Researcher: The target is the toxin HigB-2 from Marinococcus.

Target sequence: MHREFIYTPTFDKRWERLKLSDTDLRELEQLLLEDPERGDTETGTGGIKKMRFAPSRSNQGKSGSYRVVYLNIPVTDRTICILIFTKSEQASLSKEEKNELKKLSIQLKQLYGQQ

Starting antibody Fv: VH: DVQLQESGPSLVKPSQTLSLTCSVTGDTIEYRVWSWIRKFPGNRLEYMGYVLIADLTFYNPSLKSRISITRDTSKNQYYLDLNSVTTEDTATYYCANGSLEYWGQGTLVTVSA VL: DIVLTQSPATLSVTPGNSVSLSCRASQSVGNNLHWYQQKSHESPRLLIKYASTLESGIPSRFRGRGRGTRFRLSINSVETEDFGMYFCQQSFPVISTFGGGTKLEIK

Backbone model:
Amino acid sequence: MHREFIYTPTFDKRWERLKLSDTDLRELEQLLLEDPERGDTETGTGGIKKMRFAPSRSNQGKSGSYRVVYLNIPVTDRTICILIFTKSEQASLSKEEKNELKKLSIQLKQLYGQQ
Amino acid sequence: DVQLQESGPSLVKPSQTLSLTCSVTGDTIEYRVWSWIRKFPGNRLEYMGYVLIADLTFYNPSLKSRISITRDTSKNQYYLDLNSVTTEDTATYYCANGSLEYWGQGTLVTVSA
Amino acid sequence: DIVLTQSPATLSVTPGNSVSLSCRASQSVGNNLHWYQQKSHESPRLLIKYASTLESGIPSRFRGRGRGTRFRLSINSVETEDFGMYFCQQSFPVISTFGGGTKLEIK
């Protein structure tokens, strides 16, 4: 039983800027191992999901300060973590942003959806 | 009612970094995609790249090691940095939204010794 | 990269006549092909989005058609303000590219 997690350079850079730790990342990975489909699907993105993330060592609770945007590829048991941001930065994704994420999802499925 | 305005130097020396600012008025830069395009002498257009939420960027592969596009939502601005310029980077530079419906007026940047 | 080839490079026309401009893509872009007009000392102006959808405020004499790899922009009864450069642009599935342009000039 395993799942490969892939992190975009943007996700890694933002993880560091938000001062999130490796322990926090293991928590995120555990949530996605338990249910890779737990986030809400962003309509018009080709299956990209957004989930709330509140690290247990954070004093902000489950309503959380973080949103994680990711793509799950069940065929190859891969999860690509694309973005992380705070609710204060942006509460939702626009139609224009979703359209660009759709282009990305197609490329990621081509790159990571083949065994 | 969205307006974009490019600003920055009109002359840059070879090997330096070309830095441009796009100021956006009439709307906030959150929730949109923002791009840079350039037009070379001889009327050839080149799409340089774009930025959106959480500083997610996509760059033209021909520029990928030299280009950086960033944004500052508190100033309602986004930026182009193009490093190691040569005379071949002489062009009119435009900022635009992602669907290229709204364009700035363009700024000519000449790369010359 | 997707290469867009526009033809002809220059098109001379008497006002009142109709013209058609061609854009060919090196691989299919579906309907993700857009048309722009650029006059001297102006920024490009979006005319047609998604191959055939007229942008708000653009005169109905402009018409786009095509899908896949072959696209055309038609201008019925060319007016004097229509002279200038015309570019096609693809937006999917890779980073955008532009065609080399067609210059529409008075005959």
């Amino acid at each position: 039983m395993h799942r490969e997690f892939i992190y975009t350079p943007t996700f890694d850079k933002r993880w560091e800027r938000l001062k999130l730790s490796d322990t926090d990342l293991r928590e995120l990975e555990q949530l996605l191992l338990e249910d890779p489909e737990r986030g809400d699907t962003e309509t018009g993105t080709g299956g990209i999901k957004k989930m709330r993330f509140a690290p247990s060592r954070s004093n902000q609770g489950k309503s959380g300060s973080y949103r994680v945007v990711y793509l799950n590829i069940p065929v190859t048991d891969r999860t690509i973590c694309i973005l992380i941001f705070t609710k204060s930065e942006q509460a939702s994704l626009s139609k224009e942003e979703k359209n660009e994420l759709k282009k990305l999802s197609i490329q990621l499925k081509q790159l990571y959806g083949q065994q | 009612d969205v307006q974009l305005q490019e600003s920055g130097p009109s002359l840059v020396k070879p090997s330096q970094t070309l830095s441009l600012t796009c100021s956006v008025t009439g709307d906030t830069i959150e929730y949109r995609v923002w791009s840079w395009i350039r037009k070379f002498p001889g009327n050839r257009l080149e799409y340089m790249g774009y930025v959106l939420i959480a500083d997610l960027t996509f760059y033209n592969p021909s520029l990928k090691s030299r280009i950086s596009i960033t944004r500052d939502t508190s100033k309602n601005q986004y930026y182009l940095d193009l490093n190691s310029v040569t005379t071949e980077d002489t062009a009119t530079y435009y900022c635009a939204n992602g669907s290229l419906e709204y364009w700035g007026q363009g700024t000519l940047v000449t790369v010359s010794a | 990269d997707i290469v867009l080839t526009q033809s002809p490079a220059t098109l001379s026309v008497t006002p009142g006549n109709s013209v058609s401009l061609s854009c060919r893509a090196s691989q299919s872009v579906g309907n993700n092909l857009h048309w722009y007009q650029q006059k001297s000392h102006e920024s490009p102006r979006l005319l047609i989005k998604y191959a055939s959808t007229l942008e708000s405020g653009i005169p109905s004499r402009f018409r786009g058609r095509g899908r896949g790899t072959r696209f055309r922009l038609s201008i019925n009864s060319v007016e004097t303000e229509d002279f200038g450069m015309y570019f096609c642009q693809q937006s999917f599935p890779v980073i955008s590219t532009f065609g080399g342009g067609t210059k529409l000039e008075i005959k």

Modeller: Every structure and every change in binding here comes from computation, not measurement.

Researcher: Numbering sequentially along each chain, with H: for heavy, L: for light and no prefix for the target, what does H:L52M do? The leucine, in CDR-H2, packs against E97.

Modeller: Predicted affinity is essentially unchanged, so the starting design remains the parent. Methionine keeps E97 and reaches L101, while H:R32 settles against E96. The position seems to tolerate another flexible hydrophobic side chain without profiting from it.

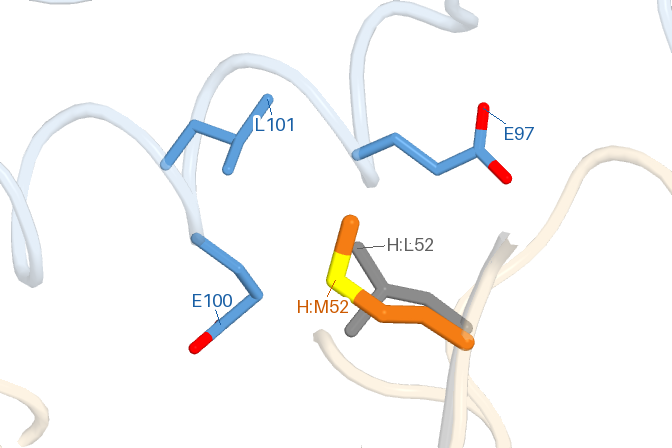
H:L52M beside E97, E100 and L101, with the old side chain gray, the new one orange and target residues blue. Dashes in these pictures mark polar contacts in a single prediction; only those that persist from model to model count as bonds in the text.

Researcher: What about H:L52E, H:I53M and H:F58R together? Besides the leucine's contact with E97, H:I53 lies against F85, Q90, L93 and E97, and H:F58 against L104.

Modeller: Predicted affinity falls sharply, and no reliable pose emerges. Glutamate beside E97 may be repelled, and arginine is a poor partner for L104, but the effects cannot be separated.

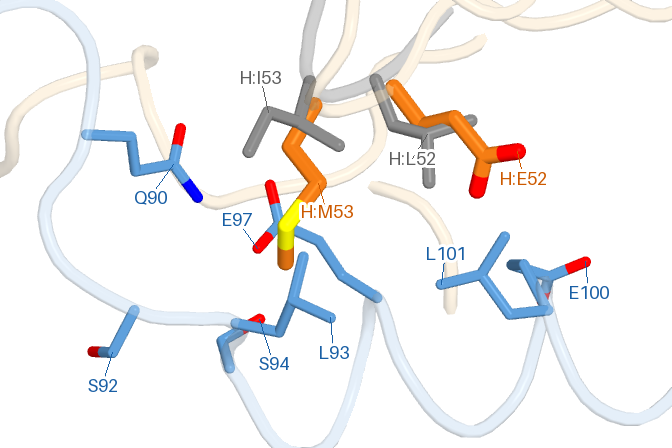
H:I53M and H:L52E overlaid on the parent's pose, near L93, E97 and E100.

Researcher: And H:Y50E with H:I53R? The tyrosine packs on E100 and hydrogen-bonds to it, while the isoleucine occupies the patch around F85 and L93.

Modeller: This pair is expected to reduce affinity greatly, and its placement is uncertain. Plausibly, one mutation sets an acid against an acid while the other pushes a charge into a partly hydrophobic site.

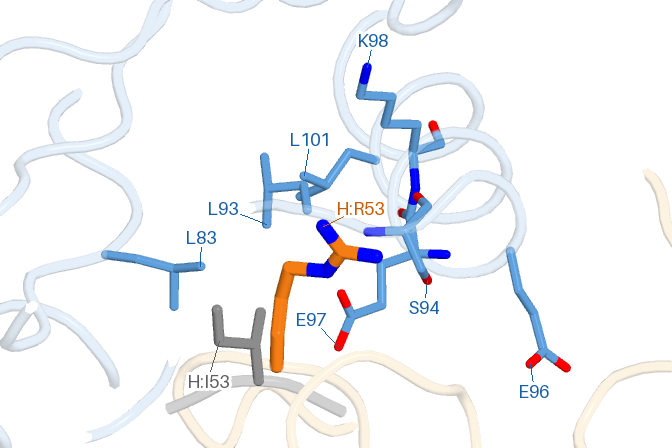
H:I53R overlaid on the parent's pose, near L83, L93 and E97.

Researcher: How do H:R32Y and H:L56T fare? The CDR-H1 arginine only grazes S94, E96 and E97, and the leucine rests on T10 and L83.

Modeller: They are predicted to diminish binding severely, with no dependable pose. Losing a positive charge near the glutamates could matter, as could shortening the hydrophobic side chain against L83.

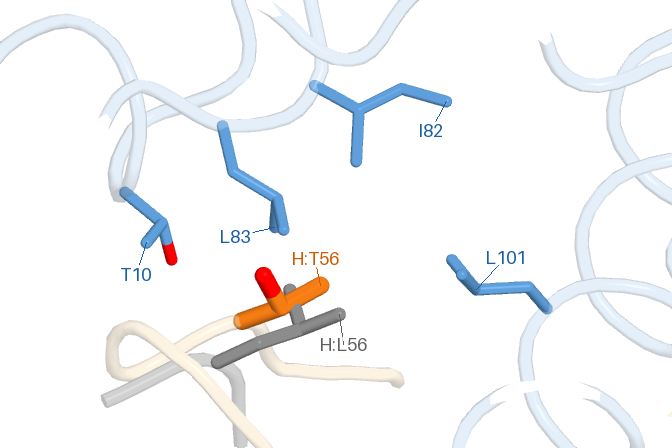
H:L56T beside T10, I82 and L83.

Researcher: In CDR-L3, L:F92 packs against I106. What happens with L:F92M?

Modeller: Predicted affinity drops steeply, and the complex is no longer modelled with confidence. The ring may help shape the loop, though its contact with I106 hardly explains so large an effect.

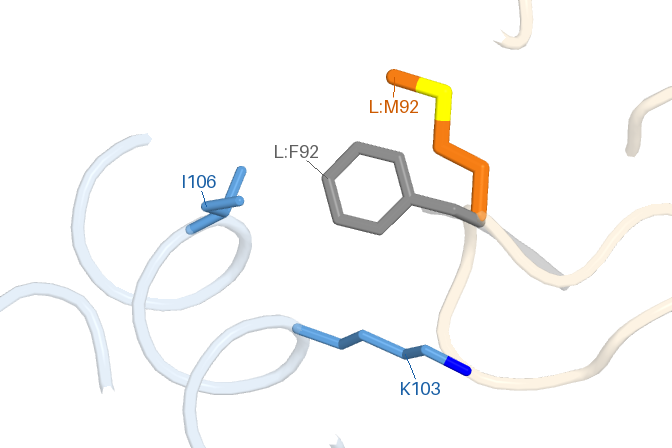
L:F92M overlaid on the parent's pose, near K103 and I106.

Researcher: Take H:F58Y with L:Y50N. The phenylalanine sits on L104, and the CDR-L2 tyrosine just brushes N99.

Modeller: Expected affinity falls a long way, without a trustworthy pose. A hydroxyl may be unwelcome beside L104, or the light-chain ring may support neighbouring loops. The contacts don't settle it.

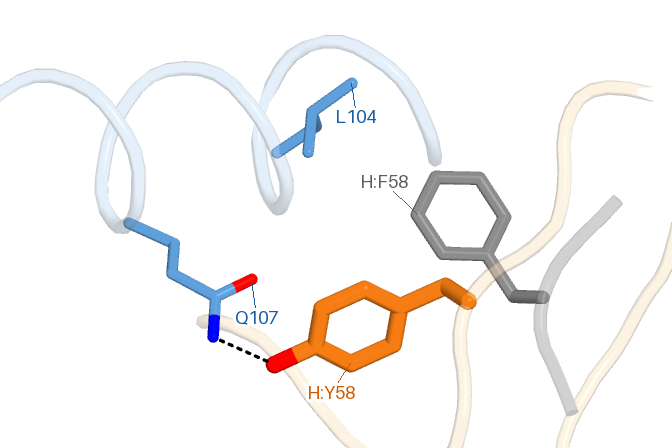
H:F58Y beside L104 and Q107.

Researcher: What of L:P93L? That CDR-L3 proline makes only glancing contact with K103 and Q107.

Modeller: It is predicted to boost binding, and this design becomes the parent. Leucine's own contacts are just as faint, but others shift. H:I53 gains packing on L83 and a backbone hydrogen bond to E97, the H:A54 backbone bonds to R14, and L:F92 leaves I106. Removing proline's backbone constraint may let the whole antibody seat differently.

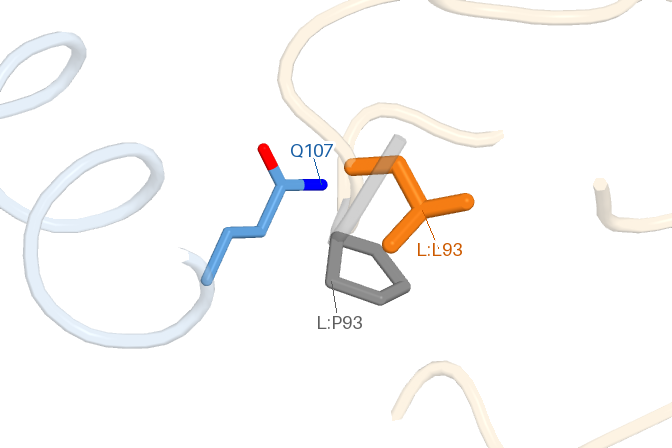
L:P93L beside Q107.

Researcher: On that parent, what do H:R32K and H:I53L do? The arginine skims E96 and E97. The isoleucine packs on L83, F85, Q90, L93 and E97, with its backbone bonded to E97.

Modeller: Predicted affinity rises, and both mutations carry forward. Lysine stays positive and peripheral. Leucine keeps the isoleucine's contacts except F85, while H:Y31 loses packing on S94 and H:A54 on R14 and L83. Leucine's branching might fit more comfortably, but the contacts don't explain the gain, and either mutation could be responsible.

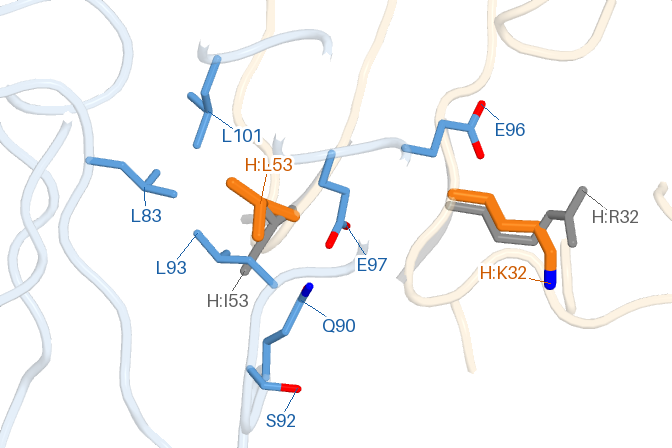
H:I53L and H:R32K near L83, L93, E96 and E97.

Researcher: Next is H:G98R with L:L93F. The CDR-H3 glycine is at the edge of E96, and the leucine packs on Q107 in this parent.

Modeller: The pair is expected to reduce affinity, so the parent stands. Arginine packs on E100 and forms a salt bridge with it, but also approaches the positive K103. Phenylalanine only brushes K103 and Q107. The backbone hydrogen bonds from H:V33 to E96 and H:A54 to R14 disappear. Repulsion and lost contacts probably outweigh the new bridge.

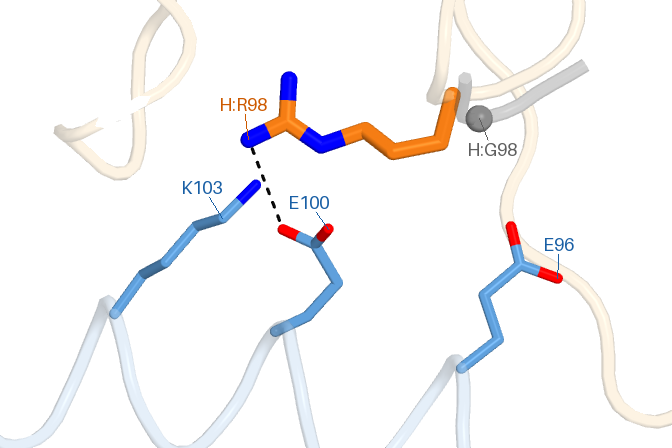
H:G98R beside E96, E100 and K103.

Researcher: What about H:Y31F with H:F58R? The tyrosine packs on Q90 and bonds to S94 through its backbone, and the phenylalanine covers L104.

Modeller: Predicted affinity plunges, leaving no credible pose. H:Y31 loses the hydroxyl that reaches the A91 backbone in the starting design, and L104 again faces arginine. Every design replacing H:F58 so far fares poorly, suggesting a need for a nonpolar ring, though each carries other mutations.

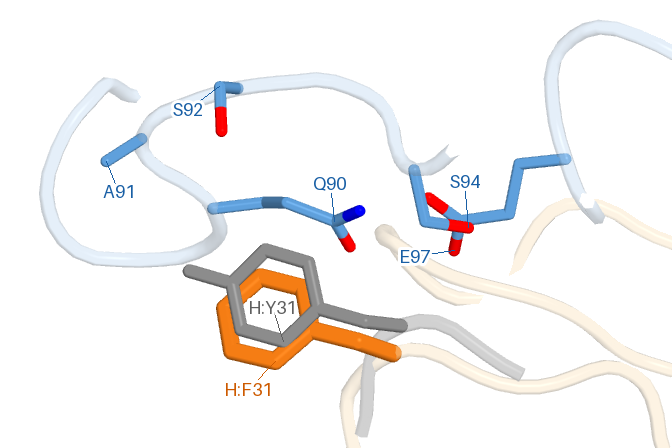
H:Y31F overlaid on the parent's pose, near Q90, A91 and S94.

Researcher: Consider H:E30R, H:A54V and H:E101V. Neither glutamate, in CDR-H1 and CDR-H3 respectively, has a steady target contact. The alanine packs on F85 and E89, and its backbone bonds to R14.

Modeller: Together they are expected to enhance affinity, giving a new parent. H:R30 hydrogen-bonds to the E89 backbone. H:V54 keeps F85 and E89 and packs on R14 in place of the backbone bond, while H:V101 makes no steady contact. H:L52 also gains E100, and H:L53 gains L101. Fuller packing may help, as may shedding negative charge opposite a glutamate-rich surface, but no mutation is isolated.

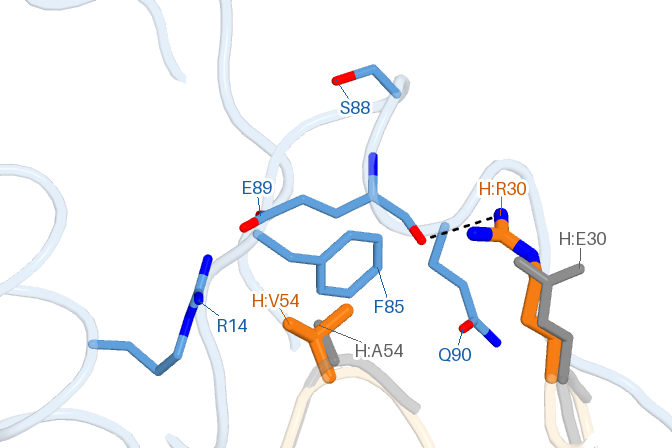
H:A54V and H:E30R near R14, F85 and E89.

Researcher: How about H:D55Q, H:T57Q and L:S91E? The aspartate forms a salt bridge with R17, the threonine grazes T10, and the serine's backbone bonds to K103.

Modeller: These are predicted to diminish binding drastically, and the pose is too uncertain to read. Neutral glutamine cannot keep the salt bridge, which is one likely cost, although the other enlarged side chains could also crowd their surroundings.

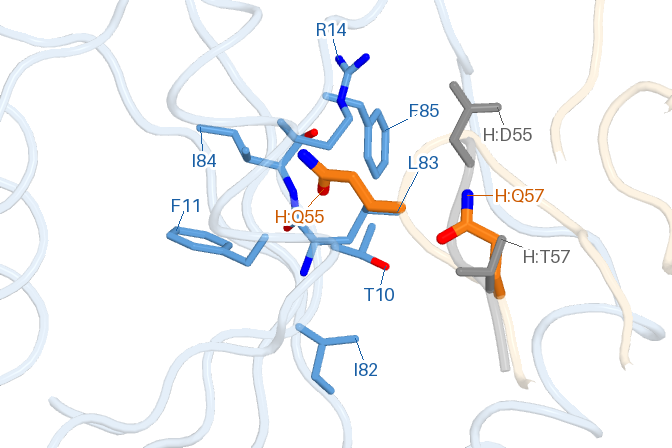
H:D55Q and H:T57Q overlaid on the parent's pose, near T10, R14 and L83.

Researcher: And H:V54Y, H:D55Y and H:T57L? The valine lies against R14, F85 and E89, the aspartate pairs with R17, and the threonine is barely within reach of T10.

Modeller: Here predicted affinity falls heavily. H:Y54 packs on E89 and Q90 and bonds to the E89 backbone, but gives up R14 and F85. H:Y55 rests on R14 without a salt bridge, and H:L57 still only skims T10. H:L52 gains L101, but H:R30 and H:Y31 lose their hydrogen bonds to the E89 and A91 backbones. The rings seem to displace more useful interactions than they supply.

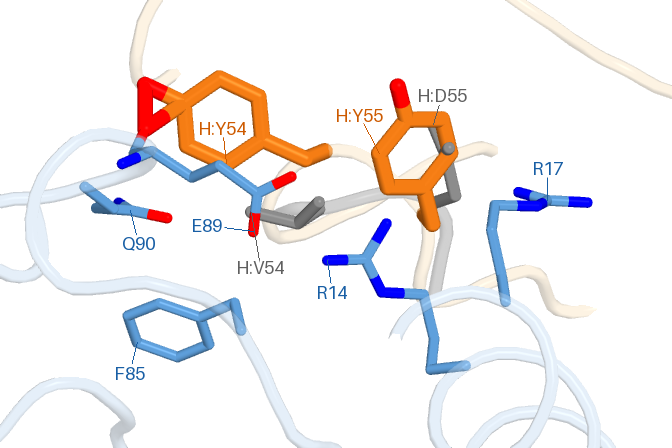
H:V54Y and H:D55Y near R14, R17, F85 and E89.

Researcher: What happens with H:Y31G, H:L53S and H:D55G? The tyrosine packs on Q90 and bonds to A91 and S94. The leucine packs among L83, Q90, L93, E97 and L101, and the aspartate holds R17.

Modeller: A large fall in affinity is predicted. H:G31 keeps only the backbone bond to S94, and H:G55 has no steady contact. H:S53 retains its backbone bond to E97 and adds a side-chain one, but loses the packing. H:V33 gains E97 and H:V54 gains L93, while H:R30 loses E89, H:L52 loses E100 and H:V54 loses R14. The new contacts probably cannot repay the lost hydrophobic surface and charge pairing.

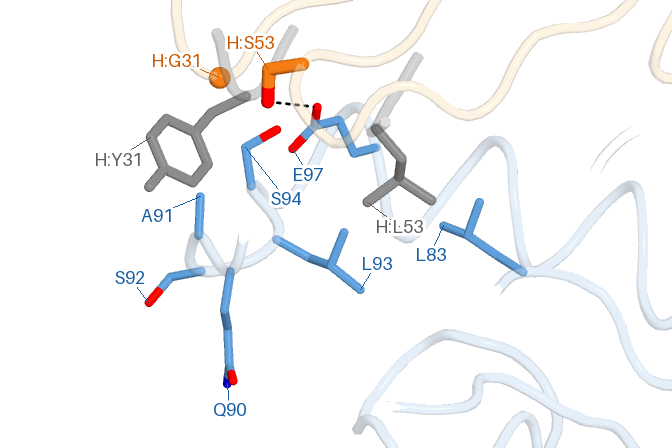
H:L53S and H:Y31G near L83, Q90, L93 and E97.

Researcher: What does H:R30A do, given that the arginine hydrogen-bonds to the E89 backbone?

Modeller: Predicted affinity holds about level, and the parent is kept. Alanine makes no steady contact, so that bond appears dispensable. The earlier gain may instead come from removing the original glutamate, or from H:A54V or H:E101V.

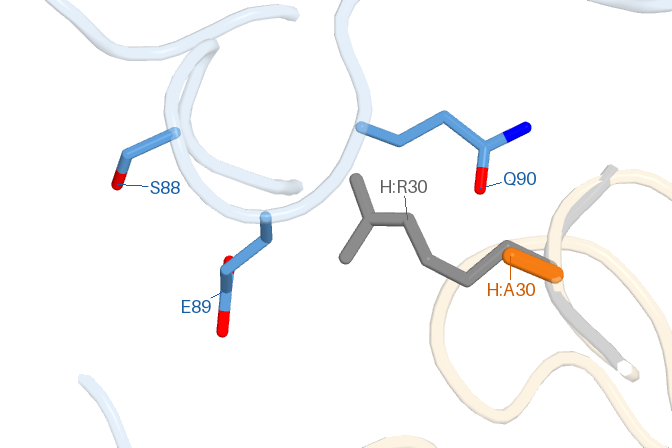
H:R30A near S88, E89 and Q90.

Researcher: Which design is best overall?

Modeller: The one carrying H:E30R, H:R32K, H:I53L, H:A54V, H:E101V and L:P93L. Its predicted affinity is far above the start's, and its interface is modelled with confidence.

Final sequences: VH: DVQLQESGPSLVKPSQTLSLTCSVTGDTIRYKVWSWIRKFPGNRLEYMGYVLLVDLTFYNPSLKSRISITRDTSKNQYYLDLNSVTTEDTATYYCANGSLVYWGQGTLVTVSA VL: DIVLTQSPATLSVTPGNSVSLSCRASQSVGNNLHWYQQKSHESPRLLIKYASTLESGIPSRFRGRGRGTRFRLSINSVETEDFGMYFCQQSFLVISTFGGGTKLEIK

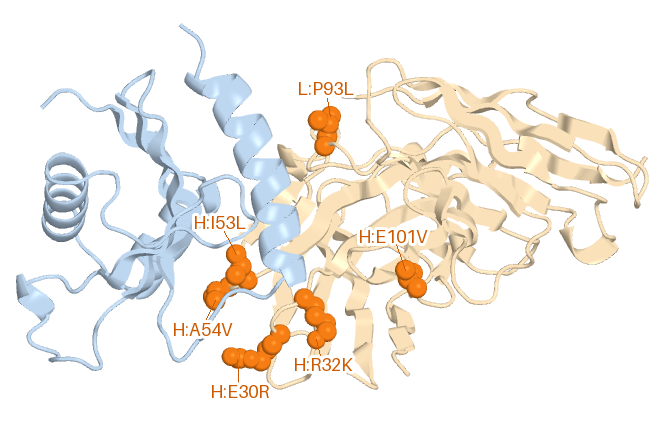
The final complex, with the target pale blue, the binder pale orange and side chains that differ from the start as orange spheres.

Researcher: What does this target want from a binder?

Modeller: The predictions favor a largely hydrophobic CDR-H2. That means leucine at H:53 against L83, L93 and L101, a compact valine at H:54 by F85, leucine at H:56 on I82 and L83, and phenylalanine at H:58 on L104. H:52 accepts leucine or methionine.

Around these, they favor aspartate at H:55 for R17, tyrosine at H:50 for E100, tyrosine at H:31 for Q90 and A91, and H:V33 against E96. In CDR-L3, leucine is preferred to proline at L:93, phenylalanine is best kept at L:92, and L:V94 packs on K103, L104 and Q107. Position H:30 does about as well with alanine as with arginine.

They argue against acids facing E97 or E100, positive charge close to K103, charged or tiny residues in the hydrophobic sites, and bulky rings at H:54 and H:55. Most of these preferences are inferred from combined mutations, so they are firmer as a pattern than at any single position.